# A nanobody against the acidic helices of ParE

A surface that mixes carboxylates with hydrophobic side chains is awkward to bind. Covering the greasy patches tends to strip water from the neighbouring acids, which then need new polar partners. This was the problem posed by a largely helical site on the plasmid stabilization system protein ParE from Flavobacterium.

The target sequence: MYNLHFIKEALLDIEETVLWYEEQRSGLSYDFELCLEAGLNKISRNPSSFQKRYKSVKILFISRFPYGIHYIINDEKISIIGVFHTSRSPRNWEFRLNSPL

The starting nanobody (VHH): QVQLVETGGGLVQPGGSLRLSCTASGFRMIIWIMNWVRQAPGKGLEWLSGIQGLTGTTYYADSVKGRFTISRDNAKNTLYLQMNSLQPDDTAVYFCARLLMTKTEVIYNYWGQGTQVTVSS

In silico complex, binder last:
Amino acid sequence: MYNLHFIKEALLDIEETVLWYEEQRSGLSYDFELCLEAGLNKISRNPSSFQKRYKSVKILFISRFPYGIHYIINDEKISIIGVFHTSRSPRNWEFRLNSPL
Amino acid sequence: QVQLVETGGGLVQPGGSLRLSCTASGFRMIIWIMNWVRQAPGKGLEWLSGIQGLTGTTYYADSVKGRFTISRDNAKNTLYLQMNSLQPDDTAVYFCARLLMTKTEVIYNYWGQGTQVTVSS
């Protein structure tokens, strides 16, 4: 298994999304957290098995929720750069590719 | 329904050790920054240690660095505090707490009921 690294913006993406689901229906945020955790585990086990979607960015789409975990692989380091709704434009997160990790 | 339950407190002699546990329900600890905070008799709250579940990064107050170790077991959804070399001034109620970070606030939005630790000969 590979260790995952998170940029600060990705951690905030996760928290913001969980809080939003918490406001929608009791228990929905917990279901999102479980599906997110499962997605992160899949990336940690098999980081290269998912297709590139934009430049060097790979995306894992989590179960049940319209969100993708956006990550890159550099020299065996896996960096989670965002967790976004599937309707989001690459412009919303492209600048994150140049952030120090 | 979110709940945090601390266990493992008790009476211990100076120089002794204790391991505290905090079990969560209603959320996944791995997603959040989880913390240990204590309140000594007649004193305010003192932050001791935190762990970012996703990164595994740990943080310690200078007062406990080297003596206390924070850890977690994600499968059990449980946070731990290993406390070594305990002294009488470590006597306090110990709480676990979940940190909420928004654009405008940094607060602890869920707390356990606390567990008493008493260090006395």

All structures and binding effects here were computed, not measured, and may be mistaken. Each mutant was made from the best design so far, the incumbent, and compared with it; mutations were carried forward only when the mutant took its place. Numbering runs sequentially along each chain rather than by an antibody scheme, and mutations always refer to the binder.

## CDR3 and the helix around target E15

The first mutant was M101->K + K103->R. Binder M101 made a backbone hydrogen bond to target E15, while K103 had no lasting contact. The pair was predicted to strengthen binding, and this mutant became the incumbent.

K101 kept the backbone bond. R103 lay against target L12 and E16, formed salt bridges with D13 and E16, and made a backbone hydrogen bond to E16, although it also approached the positive charge of target R96. Arginine can donate hydrogen bonds in several directions, which plausibly suited this cluster of acids, but the two mutations were not tested separately.

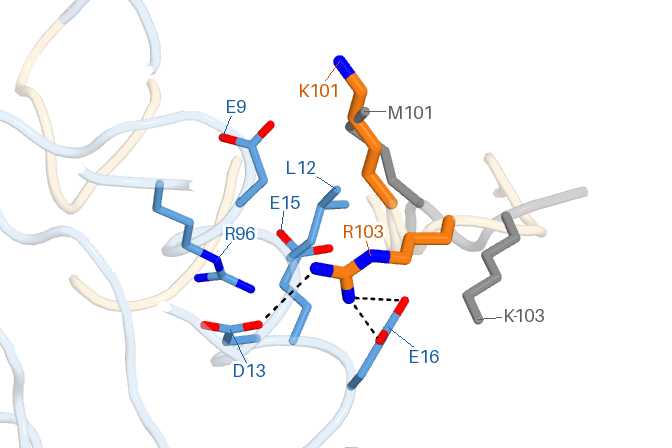
M101->K + K103->R, with old side chains in gray, new ones in orange, and target E9, L12, D13, E15, E16 and R96 in blue. These views use one predicted model apiece and draw its polar contacts as dashes; the description keeps to bonds found in a majority of the models.

## The CDR2 patch and the neighbouring loops

L54->A + L99->W changed two leucines: L54 rested on target F6 and L11, and L99 only grazed target E15. Computed binding went down sharply, and the binder could not be placed with confidence. Lost hydrophobic contact at 54, excess bulk at 99, or both could have been responsible.

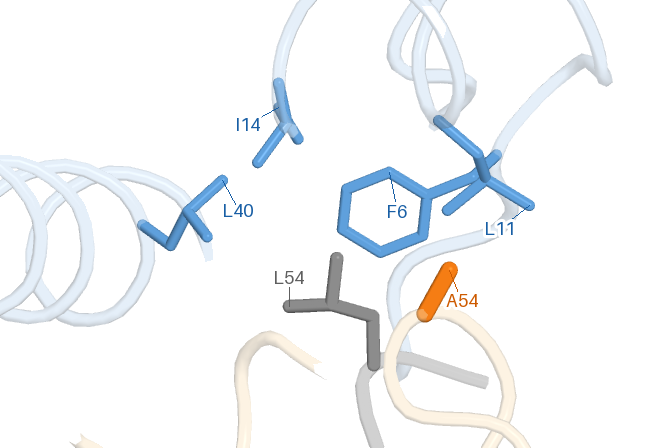
L54->A, with the mutant laid onto the earlier design's pose beside target F6, L11, I14 and L40.

In F27->I + R103->N, a CDR1 residue that brushed target Y30 and E33 was replaced along with the arginine that bridged to target D13 and E16. The result was a poorer predicted binder. I27 remained peripheral, N103 found no steady partner, and binder W32 lost its hydrogen bond to target E33. Asparagine may have been too short to reach the acids, though either mutation could have contributed.

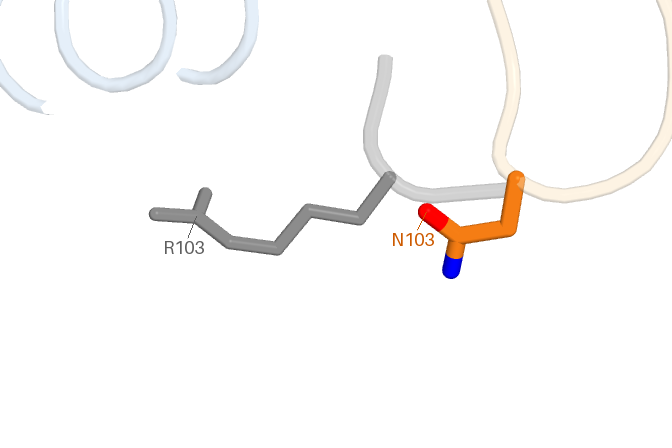
R103->N, with the old binder laid onto the new pose and no target residue near enough to draw.

R103->L changed that arginine alone, with its salt bridges and its packing against target L12 and E16. The predicted effect was negative. Leucine made no persistent contact, even with L12, suggesting that this position needed reach and a polar tip.

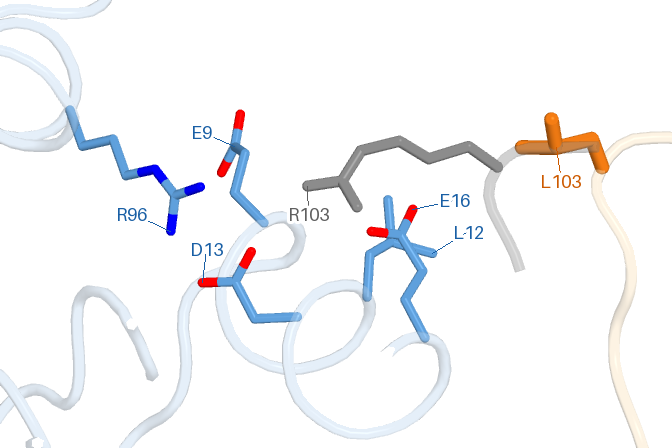
R103->L beside target E9, L12, D13, E16 and R96.

Next, L54->Y + R103->N altered both the leucine on target F6 and L11 and the arginine at target D13 and E16. This combination was expected to reduce affinity greatly, and no reliable pose emerged. The drop exceeded that of the earlier mutant carrying N103, hinting that tyrosine fitted poorly at 54, but L54->Y was never tested alone.

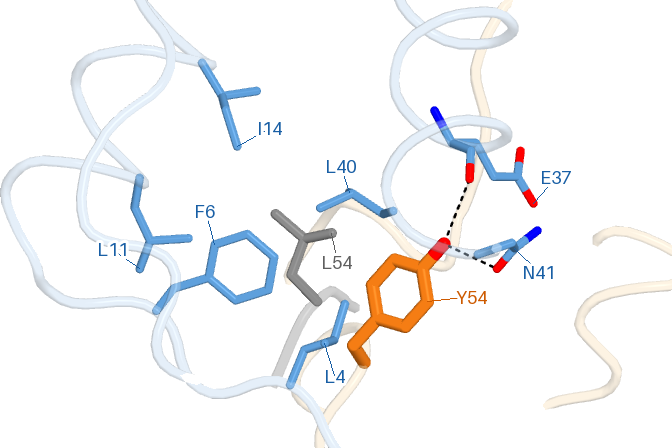
L54->Y among target residues including F6, L11, I14 and L40.

## CDR1 and the helix around target E33

R28->W replaced an arginine that lay along target Y30, E33 and L34, with a backbone hydrogen bond to E33 and a salt bridge to E37. The mutant was a far poorer predicted binder, with no dependable placement on the target. A rigid, neutral indole probably could not reproduce the combination of a flexible stem and a charged tip.

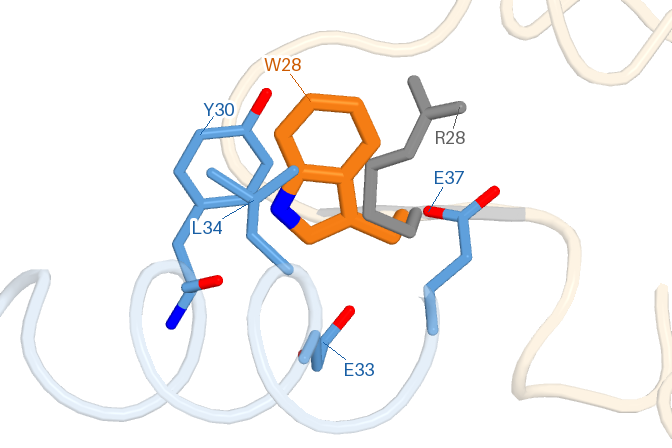
R28->W, with the mutant laid onto the earlier design's pose near target Y30, E33, L34 and E37.

G26->I added a side chain where the binder had only skimmed target Y30. Computed binding stayed about the same, and the incumbent remained. Isoleucine hardly touched Y30 either, so its extra bulk apparently went unused.

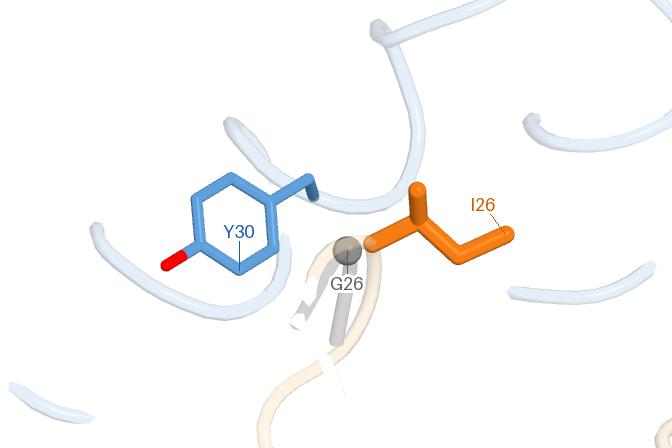
G26->I next to target Y30.

G26->L + R28->N combined a change at that peripheral glycine with replacement of the arginine spanning target Y30 to E37. Together they were predicted to weaken binding. L26 stayed at the margin. N28 kept the packing and backbone bond to target E33 and hydrogen-bonded to E37, but the salt bridge and the packing on Y30 and L34 were gone, a likely source of the decline.

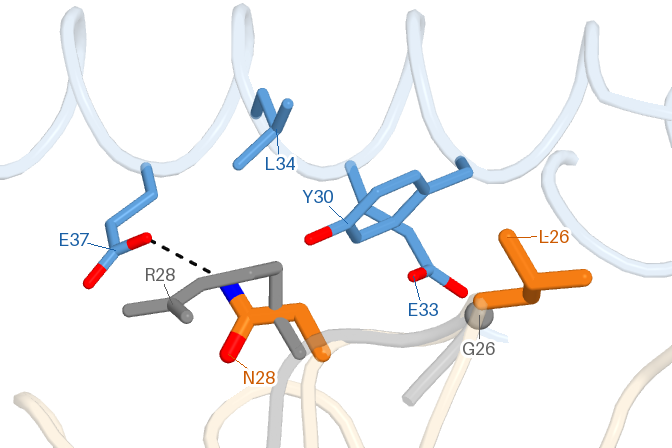
G26->L + R28->N with target Y30, E33, L34 and E37.

## Along the flanks of CDR3 and CDR1

I107->R put a charge at a CDR3 position that had no regular contact with the target. Computed binding went up, and the mutation joined the incumbent. R107 made no steady contact either, although binder R103 gained a hydrogen bond to the backbone of target E9. The direct contacts did not explain the gain; a shift in the loop or longer-range attraction to the acidic surface might have.

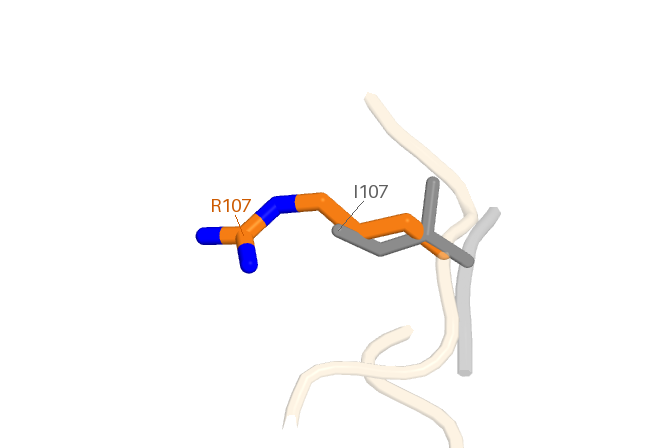
I107->R, with no target residue close enough to be drawn.

With I30->Y, an aromatic ring replaced the binder isoleucine that leaned on target E37. The mutation was expected to reduce affinity. Yet the tyrosine touched both target E37 and L40, and binder L54 gained contact with target I14. These added contacts did not account for the loss, though crowding a carboxylate with a large ring may have carried a cost.

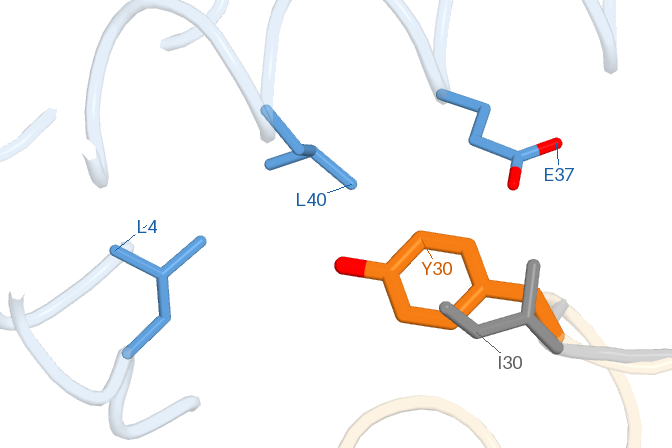
Binder I30->Y near target L4, E37 and L40.

R98->H + E105->V exchanged two charged CDR3 residues. R98 formed a salt bridge with target E22, whereas E105 was barely in reach of target L19. This mutant was a poorer predicted binder. Neither new residue held a contact, and the missing salt bridge was the likelier cause, although the pairing left that unproven.

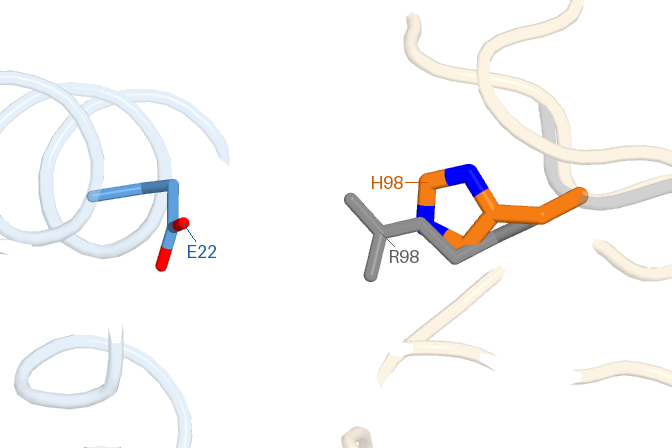
R98->H beside target E22.

## CDR1 across the target's helices

R28->N was then tested alone, again replacing the arginine that packed on target Y30, E33 and L34 and paired with E37. The predicted effect was strongly negative. Asparagine retained the E33 contacts and hydrogen-bonded to E37, while binder I30 lost its packing on E37. A short neutral amide seemed a poor substitute for arginine's length and charge. The penalty was larger than for G26->L + R28->N, but the incumbent had also changed, so the difference could not be assigned to L26.

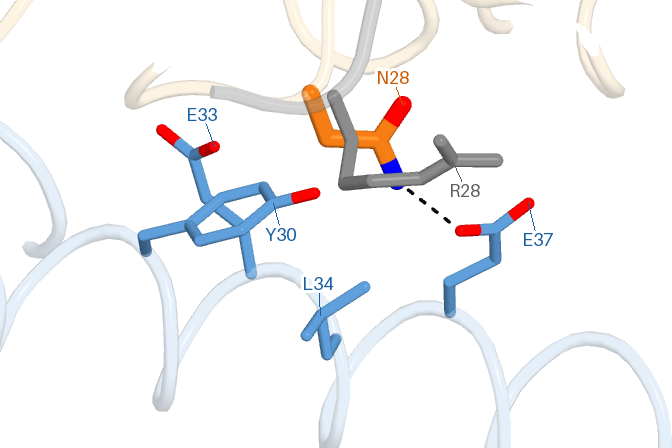
R28->N with target Y30, E33, L34 and E37.

W32->H shrank a ring that sat against target E15, V18 and E33 and hydrogen-bonded to E33. The mutation was expected to enhance affinity, and it was carried forward in a new incumbent.

Histidine still packed on V18 and E33, and now hydrogen-bonded to both E15 and E33. Elsewhere, binder Y110 gained packing and a hydrogen bond with target E22. With two ring nitrogens to tryptophan's one, histidine was probably better suited to a spot between two carboxylates.

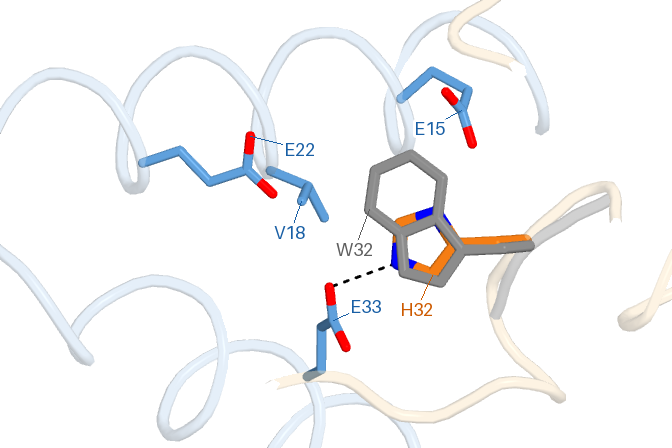
W32->H among target E15, V18, E22 and E33.

## CDR3 near target L19 and E22

N109->Y enlarged a residue that only just met target E22. Predicted binding was essentially unchanged. The tyrosine settled against target L19 and E22, but its binder neighbour Y110 lost both its packing and its hydrogen bond with E22. One set of contacts appeared to have been traded for another.

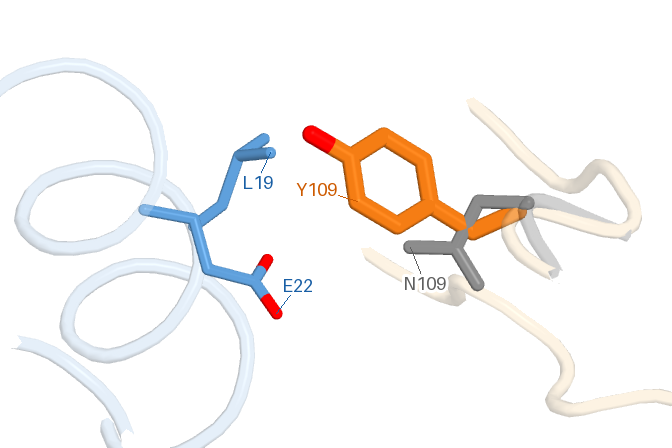
N109->Y beside target L19 and E22.

E105->D shortened the acid that glanced off target L19. The predicted effect was neutral. Aspartate had no stable contact, consistent with a position that contributed little to the interface.

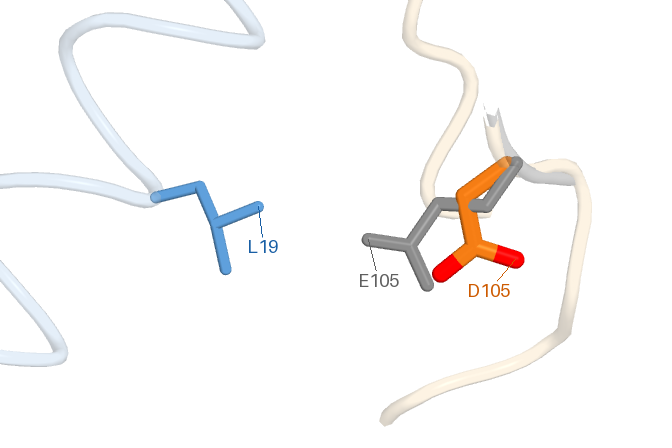
E105->D near target L19.

## Contacts across the three loops

R28->H put an imidazole in place of the arginine that covered target Y30, E33 and L34 and bridged to E37. Computed binding fell steeply. In the new pose, H28 touched target L4 and hydrogen-bonded to E37, while binder T55 lost its packing on target L11 and binder Y110 its packing on target E22. Like asparagine, histidine is shorter than arginine and usually uncharged, and a hydrogen bond to E37 was apparently not enough.

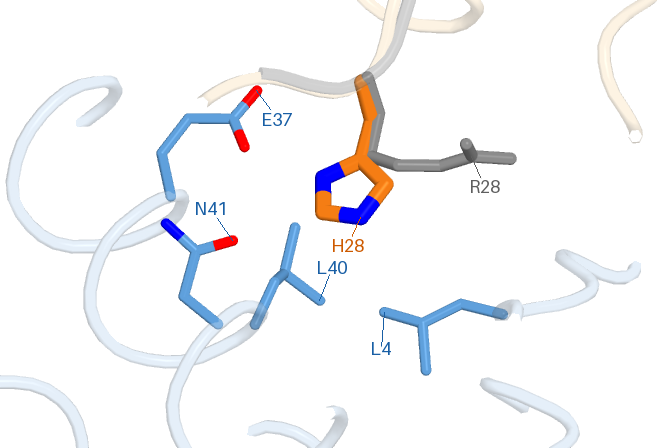
R28->H, with the old binder laid onto the new pose near target L4, E37, L40 and N41.

E105->A removed the carboxylate from the residue at the edge of target L19. Expected affinity stayed about level. Alanine made no lasting contact, and binder Y110 lost its hydrogen bond to target E22, suggesting that neither that bond nor the charge at 105 was decisive.

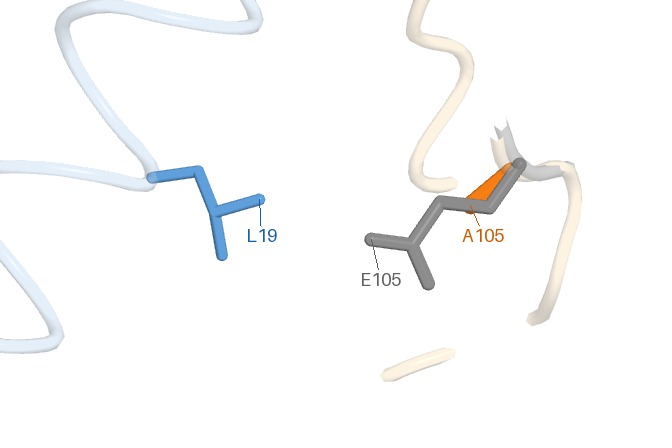
E105->A near target L19.

In CDR2, T55->L made a residue resting on target F6 and L11 larger and more hydrophobic. The mutant was a comparable predicted binder. Leucine touched the same two residues, so threonine may already have supplied the useful packing there.

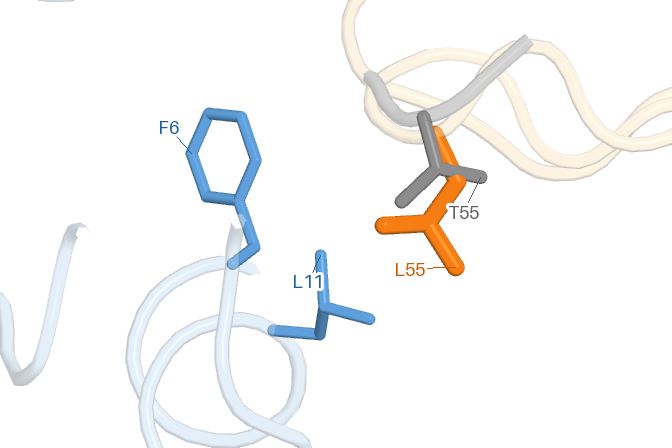
T55->L against target F6 and L11.

L99->V + R103->Y changed the leucine that grazed target E15 and the arginine that by now formed salt bridges with target E9, D13 and E16. Computed binding barely moved, and the incumbent stayed.

V99 remained marginal. Y103 preserved the packing on target L12 and E16, the hydrogen bond to the E9 backbone and the backbone bond to E16. It also hydrogen-bonded to target D13 and R96, the latter previously an unfavourable like-charged neighbour. Set beside leucine and asparagine, tyrosine suggested that reach and hydrogen bonding mattered more here than charge itself, with the caveat that position 99 changed too.

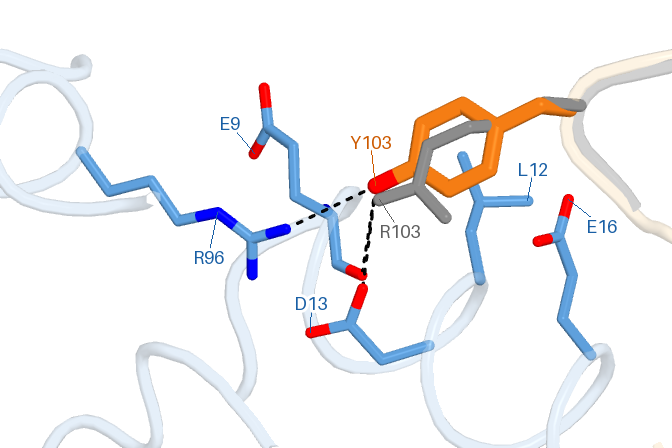
R103->Y with target E9, L12, D13, E16 and R96.

## The whole interface

The best design overall carried W32->H + M101->K + K103->R + I107->R. It was a far better predicted binder than the start, and its interface was modelled with confidence.

Its sequence: QVQLVETGGGLVQPGGSLRLSCTASGFRMIIHIMNWVRQAPGKGLEWLSGIQGLTGTTYYADSVKGRFTISRDNAKNTLYLQMNSLQPDDTAVYFCARLLKTRTEVRYNYWGQGTQVTVSS

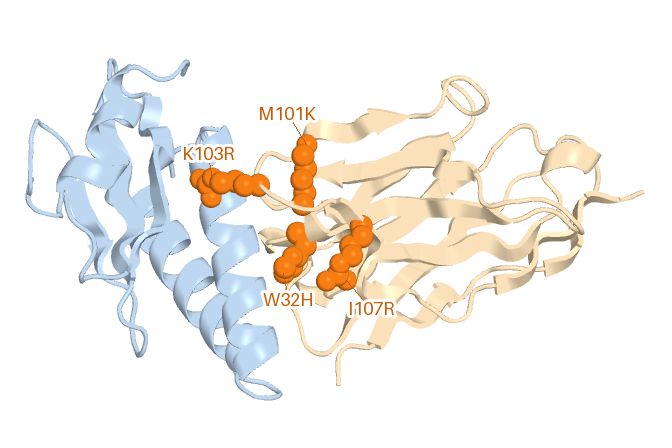
The final complex, with the target in pale blue, the binder in pale orange and the side chains that differ from the start as orange spheres.

Against this target, the predictions favored side chains that both packed on the helices and offered polar partners to their acids. Binder position 28 was the clearest case: arginine lay across target Y30, E33 and L34 and paired with E37, and tryptophan, asparagine and histidine each fared much worse. At 32, histidine was preferred to tryptophan between target E15 and E33. Position 103 suited a long hydrogen-bonding side chain, arginine or apparently tyrosine, reaching toward target E9, D13 and E16. Arginine was also favored over isoleucine at 107, despite making no steady contact.

On the less certain evidence of paired mutations, the predictions supported keeping binder L54 on the hydrophobic patch at target F6 and L11, and binder R98 opposite target E22. The substitutions tried at 55 and 109, and the single ones at 26 and 105, offered no advantage. The changes to avoid, by these predictions, were replacing R28, putting a short or purely hydrophobic side chain at 103, and enlarging binder I30 to tyrosine, even though that added contacts.